# Editing a minibinder against the KH-like domain of Der

The target is the KH-like domain of the GTPase Der from Desulforamulus reducens. Its site combines a patch of β-sheet, bearing aromatic, aliphatic and hydroxyl side chains, with the start of a helix and several flanking arginines.

Target sequence: KRVATADLNNLIREATQHNPPPADKHRRLKIFYATQGGVKPPTFILFVNEPEIMHFSYQRYLENKIRDTYGFKGTPIRFFLRKRE

Starting sequence of the 92-residue binder: SEEEEEESEEDKKEKRKAIRILAKALEEVKEEVDNGKFNNENMIAYLRTLLSVAPKKHKKRIRRLIREALKMSISELYEEVREVVRKIRRDQ

This is the structural model for those sequences.
Amino acid sequence: KRVATADLNNLIREATQHNPPPADKHRRLKIFYATQGGVKPPTFILFVNEPEIMHFSYQRYLENKIRDTYGFKGTPIRFFLRKRE
Amino acid sequence: SEEEEEESEEDKKEKRKAIRILAKALEEVKEEVDNGKFNNENMIAYLRTLLSVAPKKHKKRIRRLIREALKMSISELYEEVREVVRKIRRDQ
Repeated sequence: KRVATADLNNLIREATQHNPPPADKHRRLKIFYATQGGVKPPTFILFVNEPEIMHFSYQRYLENKIRDTYGFKGTPIRFFLRKRE
Repeated sequence: SEEEEEESEEDKKEKRKAIRILAKALEEVKEEVDNGKFNNENMIAYLRTLLSVAPKKHKKRIRRLIREALKMSISELYEEVREVVRKIRRDQ
């Protein structure tokens, strides 16, 4: 199943506005753009300012938002983070 | 800073991968562009991401498209962005 890119980006923006990522030292995670890179399994690529400050619990929060919105229940979801310079 | 980092082989490889991902992502939003779901602000986010990984010789054109994005129809903007991505890939 392929999720519309505009919907995915709107969902992530709303999710991060509602529950901002925790700050790590002097930085907060920022997610600039998202795209779906695969369907078996559903794979999402997020362009972020610093991949190393993505907390496990926050990644799970985003995964759950995607599952709740698009119905990937029982399906593993993969996230790949890429650094946006 | 006093040290300018030249792009390492690993940095170049990662940027090429990012460009490939972004090029595929652009092709996949064509339908959303045509039906109005993917709009100019979505494309600005795409362009800023493309700018961060694009070769220096292409950055000026990308910056111009970002500045002009809200003055263009989304269809015109899509085609301009598609052309820029194609040129970047040909140079890679």

The binder presents its first two helices to this surface, covering target Y33, T35, I45 and F47 on the sheet and reaching target T5 and A6 on the helix. All structures and outcomes described here are computed predictions, and none has been tested by experiment. Each mutant is made from the best design so far and compared with it.

## N42Q

Binder N42, in helix 2, only grazes target A6, N10 and Y33. Following N42Q, the target is predicted to be bound about as well as by the starting design. The longer amide rests against target A6, apparently too small a gain to matter, and the edit is not kept.

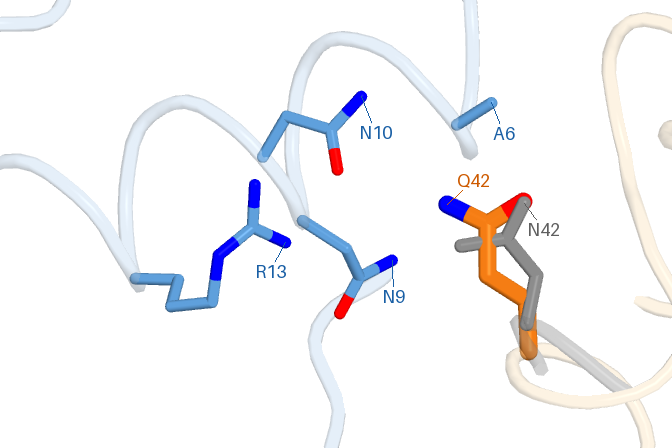
N42Q near target A6, N9, N10 and R13, with the old side chain gray, the new one orange and target residues blue. Here and below, any dashes link polar atoms that lie close in one sampled model; the discussion ignores those that don't recur across predictions.

## E32V

Binder E32, in helix 1, lies against target A4 and T5 and hydrogen-bonds to the backbone of T5 and A6. What E32V does is sharply reduce predicted binding, leaving no reliable model of the complex. Backbone NH groups at the start of a helix lack partners within it. A carboxylate can cap them and valine cannot, which probably explains the loss.

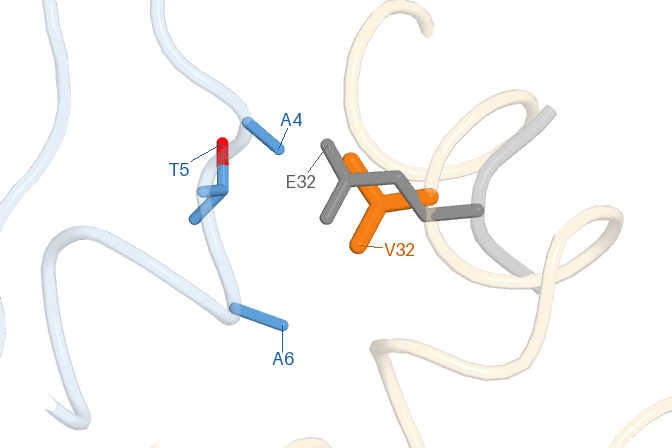
E32V laid onto the earlier design's pose, beside target A4, T5 and A6.

## L22A + S52E

Binder L22, in helix 1, touches target F47, while S52, in helix 2, meets target R84. Modelling L22A + S52E suggests far poorer binding. The binder has no dependable placement, so there is no evidence that the glutamate pairs with the arginine. Alanine may leave a gap beside the aromatic ring, but either edit could be responsible.

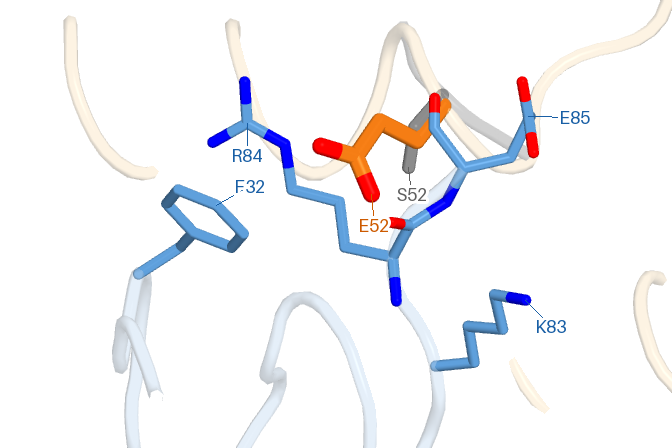
S52E superimposed on the earlier pose, with target F32, K83, R84 and E85.

## S75V

Binder S75 sits in helix 4 and makes no lasting contact with the target. The computed outcome of S75V is a complex of about the same stability. Valine also stays clear of the target, presumably the reason it matters so little, and the starting design is retained.

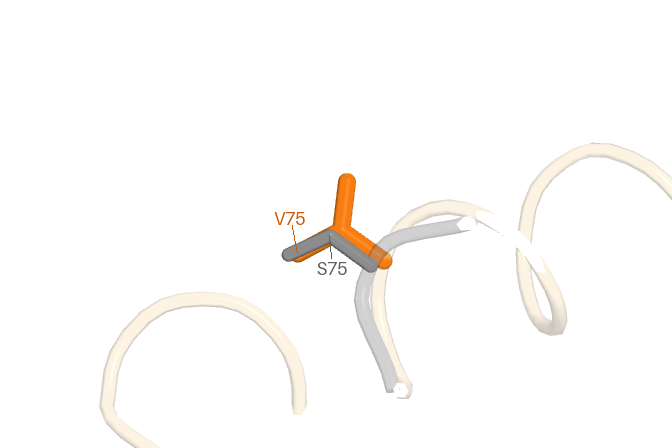
S75V, with no target residue close enough to draw.

## E32K + T49L

Binder E32 caps the target helix, and T49, in helix 2, rests on target Y33 and F47. Following E32K + T49L, the target is expected to be bound far more weakly, and no clear binding mode emerges. Lysine cannot accept hydrogen bonds from backbone NH groups, which may suffice to explain this. The leucine's own effect remains unknown.

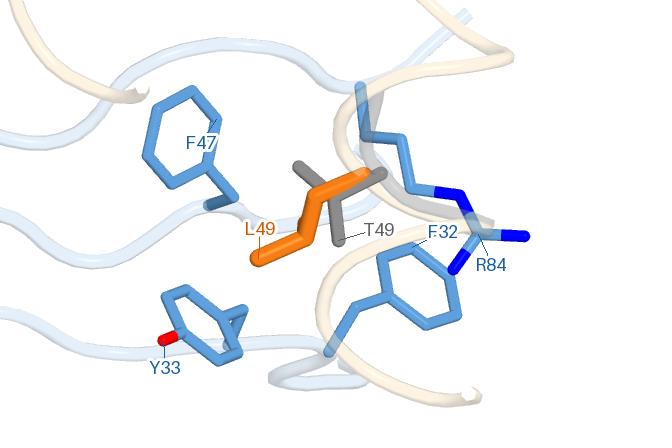
T49L placed on the earlier pose, among target F32, Y33, F47 and R84.

## I21L + E32N

Binder I21, in helix 1, nestles against target I45, F47 and R82, while E32 holds the backbone of target T5 and A6. What I21L + E32N does is greatly weaken modelled binding, with the binder's position left uncertain. Asparagine can accept hydrogen bonds, but being shorter and neutral it may make a poor cap. Leucine's different branching could also contribute.

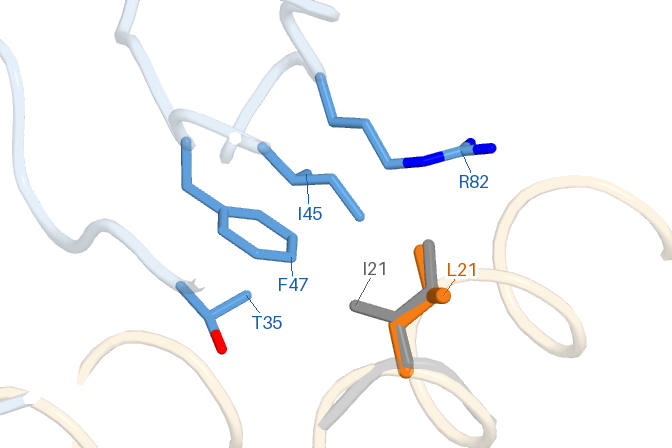
I21L overlaid on the earlier pose, with target T35, I45, F47 and R82.

## K17E + E32V

Binder K17, in helix 1, brushes target R82, and E32 supplies the helix cap. Evaluating K17E + E32V points to much poorer predicted binding, without a settled pose. E32V alone already causes a large loss, so little is learned about K17E, except that an acid near the arginine does not compensate.

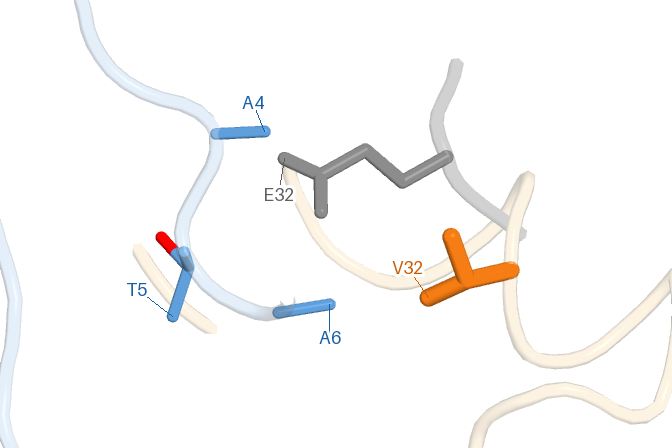
E32V beside target A4, T5 and A6.

## L22F

Binder L22 makes a nonpolar contact with target F47. The predicted outcome of L22F is a strongly destabilized complex whose contacts cannot be assigned. Although two aromatic rings can pair favorably, the space here probably suits leucine better than a larger, rigid ring.

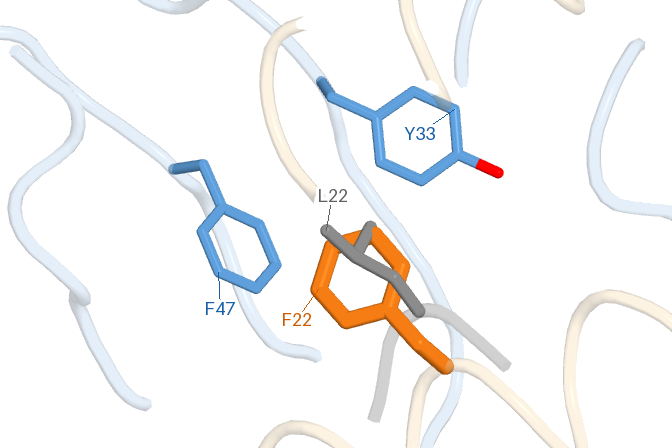
L22F next to target Y33 and F47.

## I21H + L22Y

Binder I21 and L22 both lean on target F47, with I21 also reaching target I45 and R82. Following I21H + L22Y, the target is predicted to be bound far less well, and no arrangement is convincing. Polar rings may crowd this hydrophobic patch or bury groups that need hydrogen-bond partners, though the two edits cannot be separated.

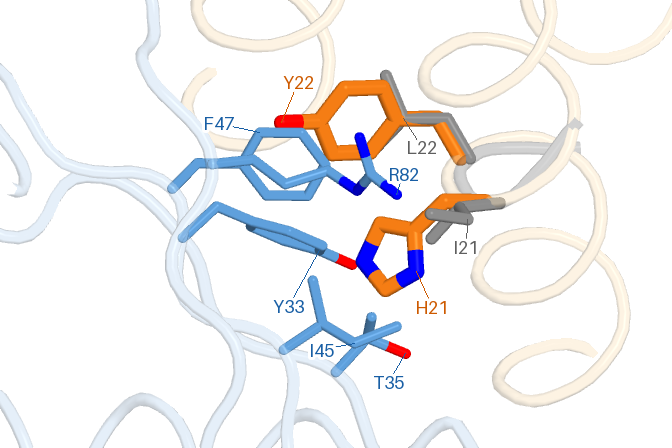
I21H + L22Y laid onto the earlier pose, with target Y33, T35, I45, F47 and R82.

## A18I + E32F

Binder A18, in helix 1, lies at the edge of target F47, and E32 engages target A4, T5 and A6. What A18I + E32F does is cut computed binding severely, leaving the interface unresolved. Loss of the cap is again a likely cause, since a phenyl ring cannot replace those hydrogen bonds. The isoleucine's share is unknown.

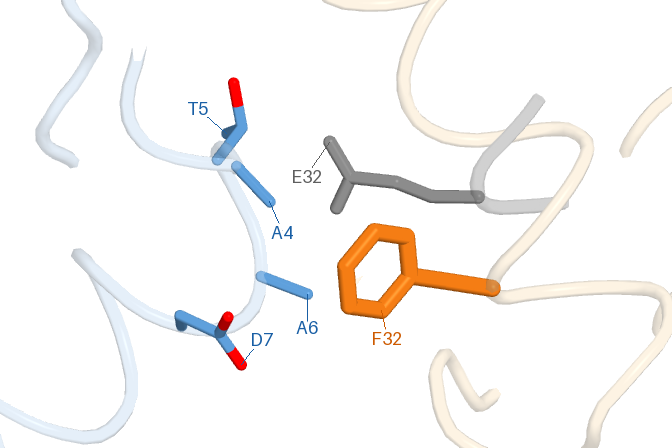
E32F near target A4, T5, A6 and D7.

## I21W

Binder I21 occupies the space over target I45 and F47, next to R82. Modelling I21W suggests far weaker binding, with no trustworthy pose. Tryptophan is largely hydrophobic too, so the likely difficulty is fit: its broad indole may hold the binder helix away from the sheet.

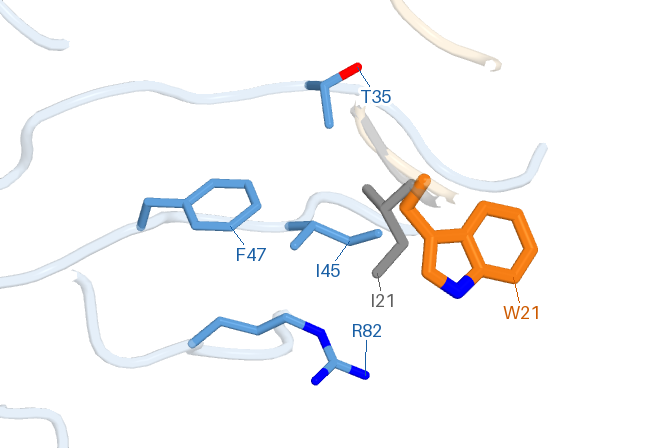
I21W superimposed on the earlier pose, among target T35, I45, F47 and R82.

## S52V

Binder S52 lies against target R84. The modelled outcome of S52V is a much less stable complex with no well-defined geometry, so the starting design remains the best design so far. The modest original contact does not explain so large a loss. Valine's nonpolar, β-branched side chain may sit awkwardly in this helix beside a charged target loop.

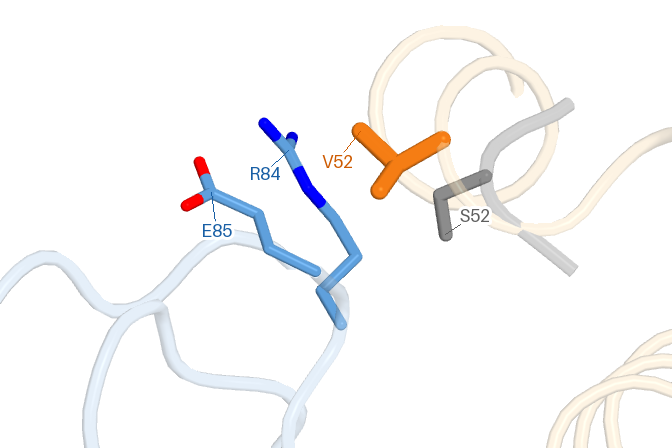
S52V beside target R84 and E85.

## A25S

Binder A25, in helix 1, sets its methyl group against target T35. Following A25S, the target is predicted to be bound far better than by the starting design. Serine preserves that contact and adds hydrogen bonds to target Y33 and T35. It probably succeeds by partnering two hydroxyl-bearing residues while adding very little bulk. This mutant becomes the best design so far.

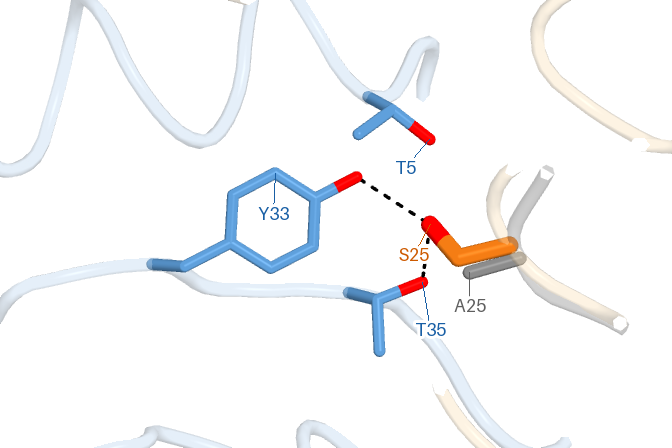
A25S with target T5, Y33 and T35.

## E14R + E28N

In helix 1 of the A25S design, binder E14 forms a salt bridge and a backbone hydrogen bond with target R82, and E28 forms a salt bridge with target R2. What E14R + E28N does is improve predicted binding, and both edits are carried forward.

Binder R14 now only skims target R82, N28 lies against target R2, and binder F38 gains a contact with target T5. The contacts do not fully explain a gain that costs two salt bridges. Exposed ion pairs are often worth little in water, and the binder may settle more snugly, but neither edit can be credited alone.

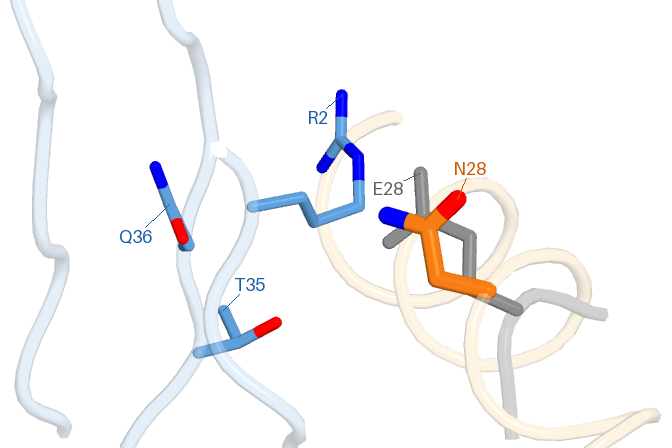
E28N near target R2, T35 and Q36.

## A18D + N42Q

In the best design so far, binder A18 makes only glancing contact with target F47 and R82, as does N42 with target A6 and Y33. Evaluating A18D + N42Q suggests better computed binding, and both edits are kept.

Binder D18 presses against target F47 and forms a salt bridge with R82, which loses its contact with binder I21. Binder Q42 rests on target A6 and hydrogen-bonds to its backbone and to target N10. Both new side chains plausibly secure the rim of the interface. N42Q alone made little difference earlier, which hints at a role for the aspartate, but that was in another background, where the glutamine lacked these hydrogen bonds.

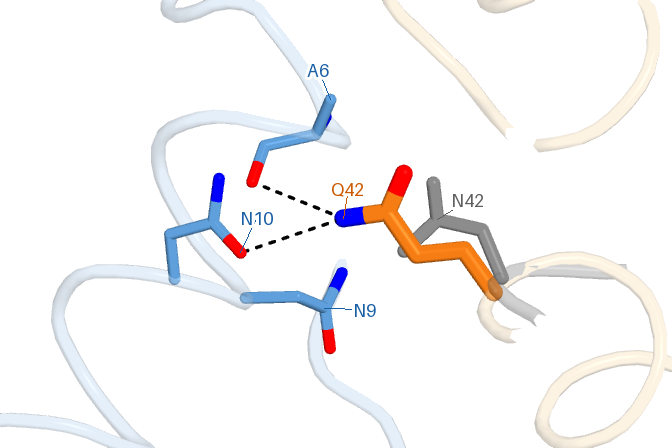
N42Q with target A6, N9 and N10.

## R48E + S52K

Two binder residues in helix 2 face target R84: R48 scarcely reaches it, and S52 sits against it. The predicted outcome of R48E + S52K is an essentially unchanged complex stability, and the pair is not kept. E48 remains marginal, forming no salt bridge, while K52 maintains the contact. Flexible lysine may fit where branched valine does not, although the two edits could also offset each other.

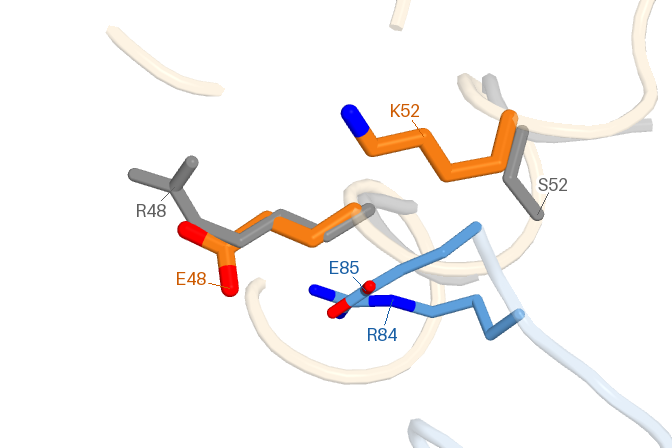
R48E + S52K beside target R84 and E85.

## The resulting design

The best design overall carries E14R + A18D + A25S + E28N + N42Q. It is predicted to bind far better than the starting design, and its interface is modelled with confidence.

Final sequence: SEEEEEESEEDKKRKRKDIRILAKSLENVKEEVDNGKFNNEQMIAYLRTLLSVAPKKHKKRIRRLIREALKMSISELYEEVREVVRKIRRDQ

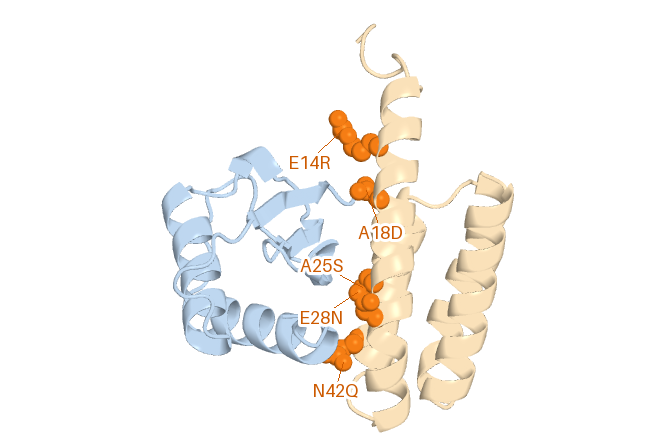
The whole final complex, with the target pale blue, the binder pale orange and side chains that differ from the start as orange spheres.

## What this target wants from a binder

The predictions favor medium-sized aliphatic side chains, binder I21 and L22, over the hydrophobic patch around target I45 and F47. Beside them they favor a small hydroxyl at binder position 25 to hydrogen-bond with target Y33 and T35, the clearest gain from a single edit. At the start of the target helix they favor glutamate at binder position 32. Every mutant lacking it fares far worse, although only valine is tested alone.

Around the rim, the models prefer binder D18 together with Q42, engaging target R82 on one side and A6 and N10 on the other. They also prefer binder R14 with N28 over the original glutamates, so placing an acid opposite every target arginine is an unreliable rule.

The predictions argue against bulky rings at binder positions 21 and 22, valine at position 52, and removal of the helix cap. They favor preserving the close nonpolar fit and adding polar groups where specific partners lie within reach.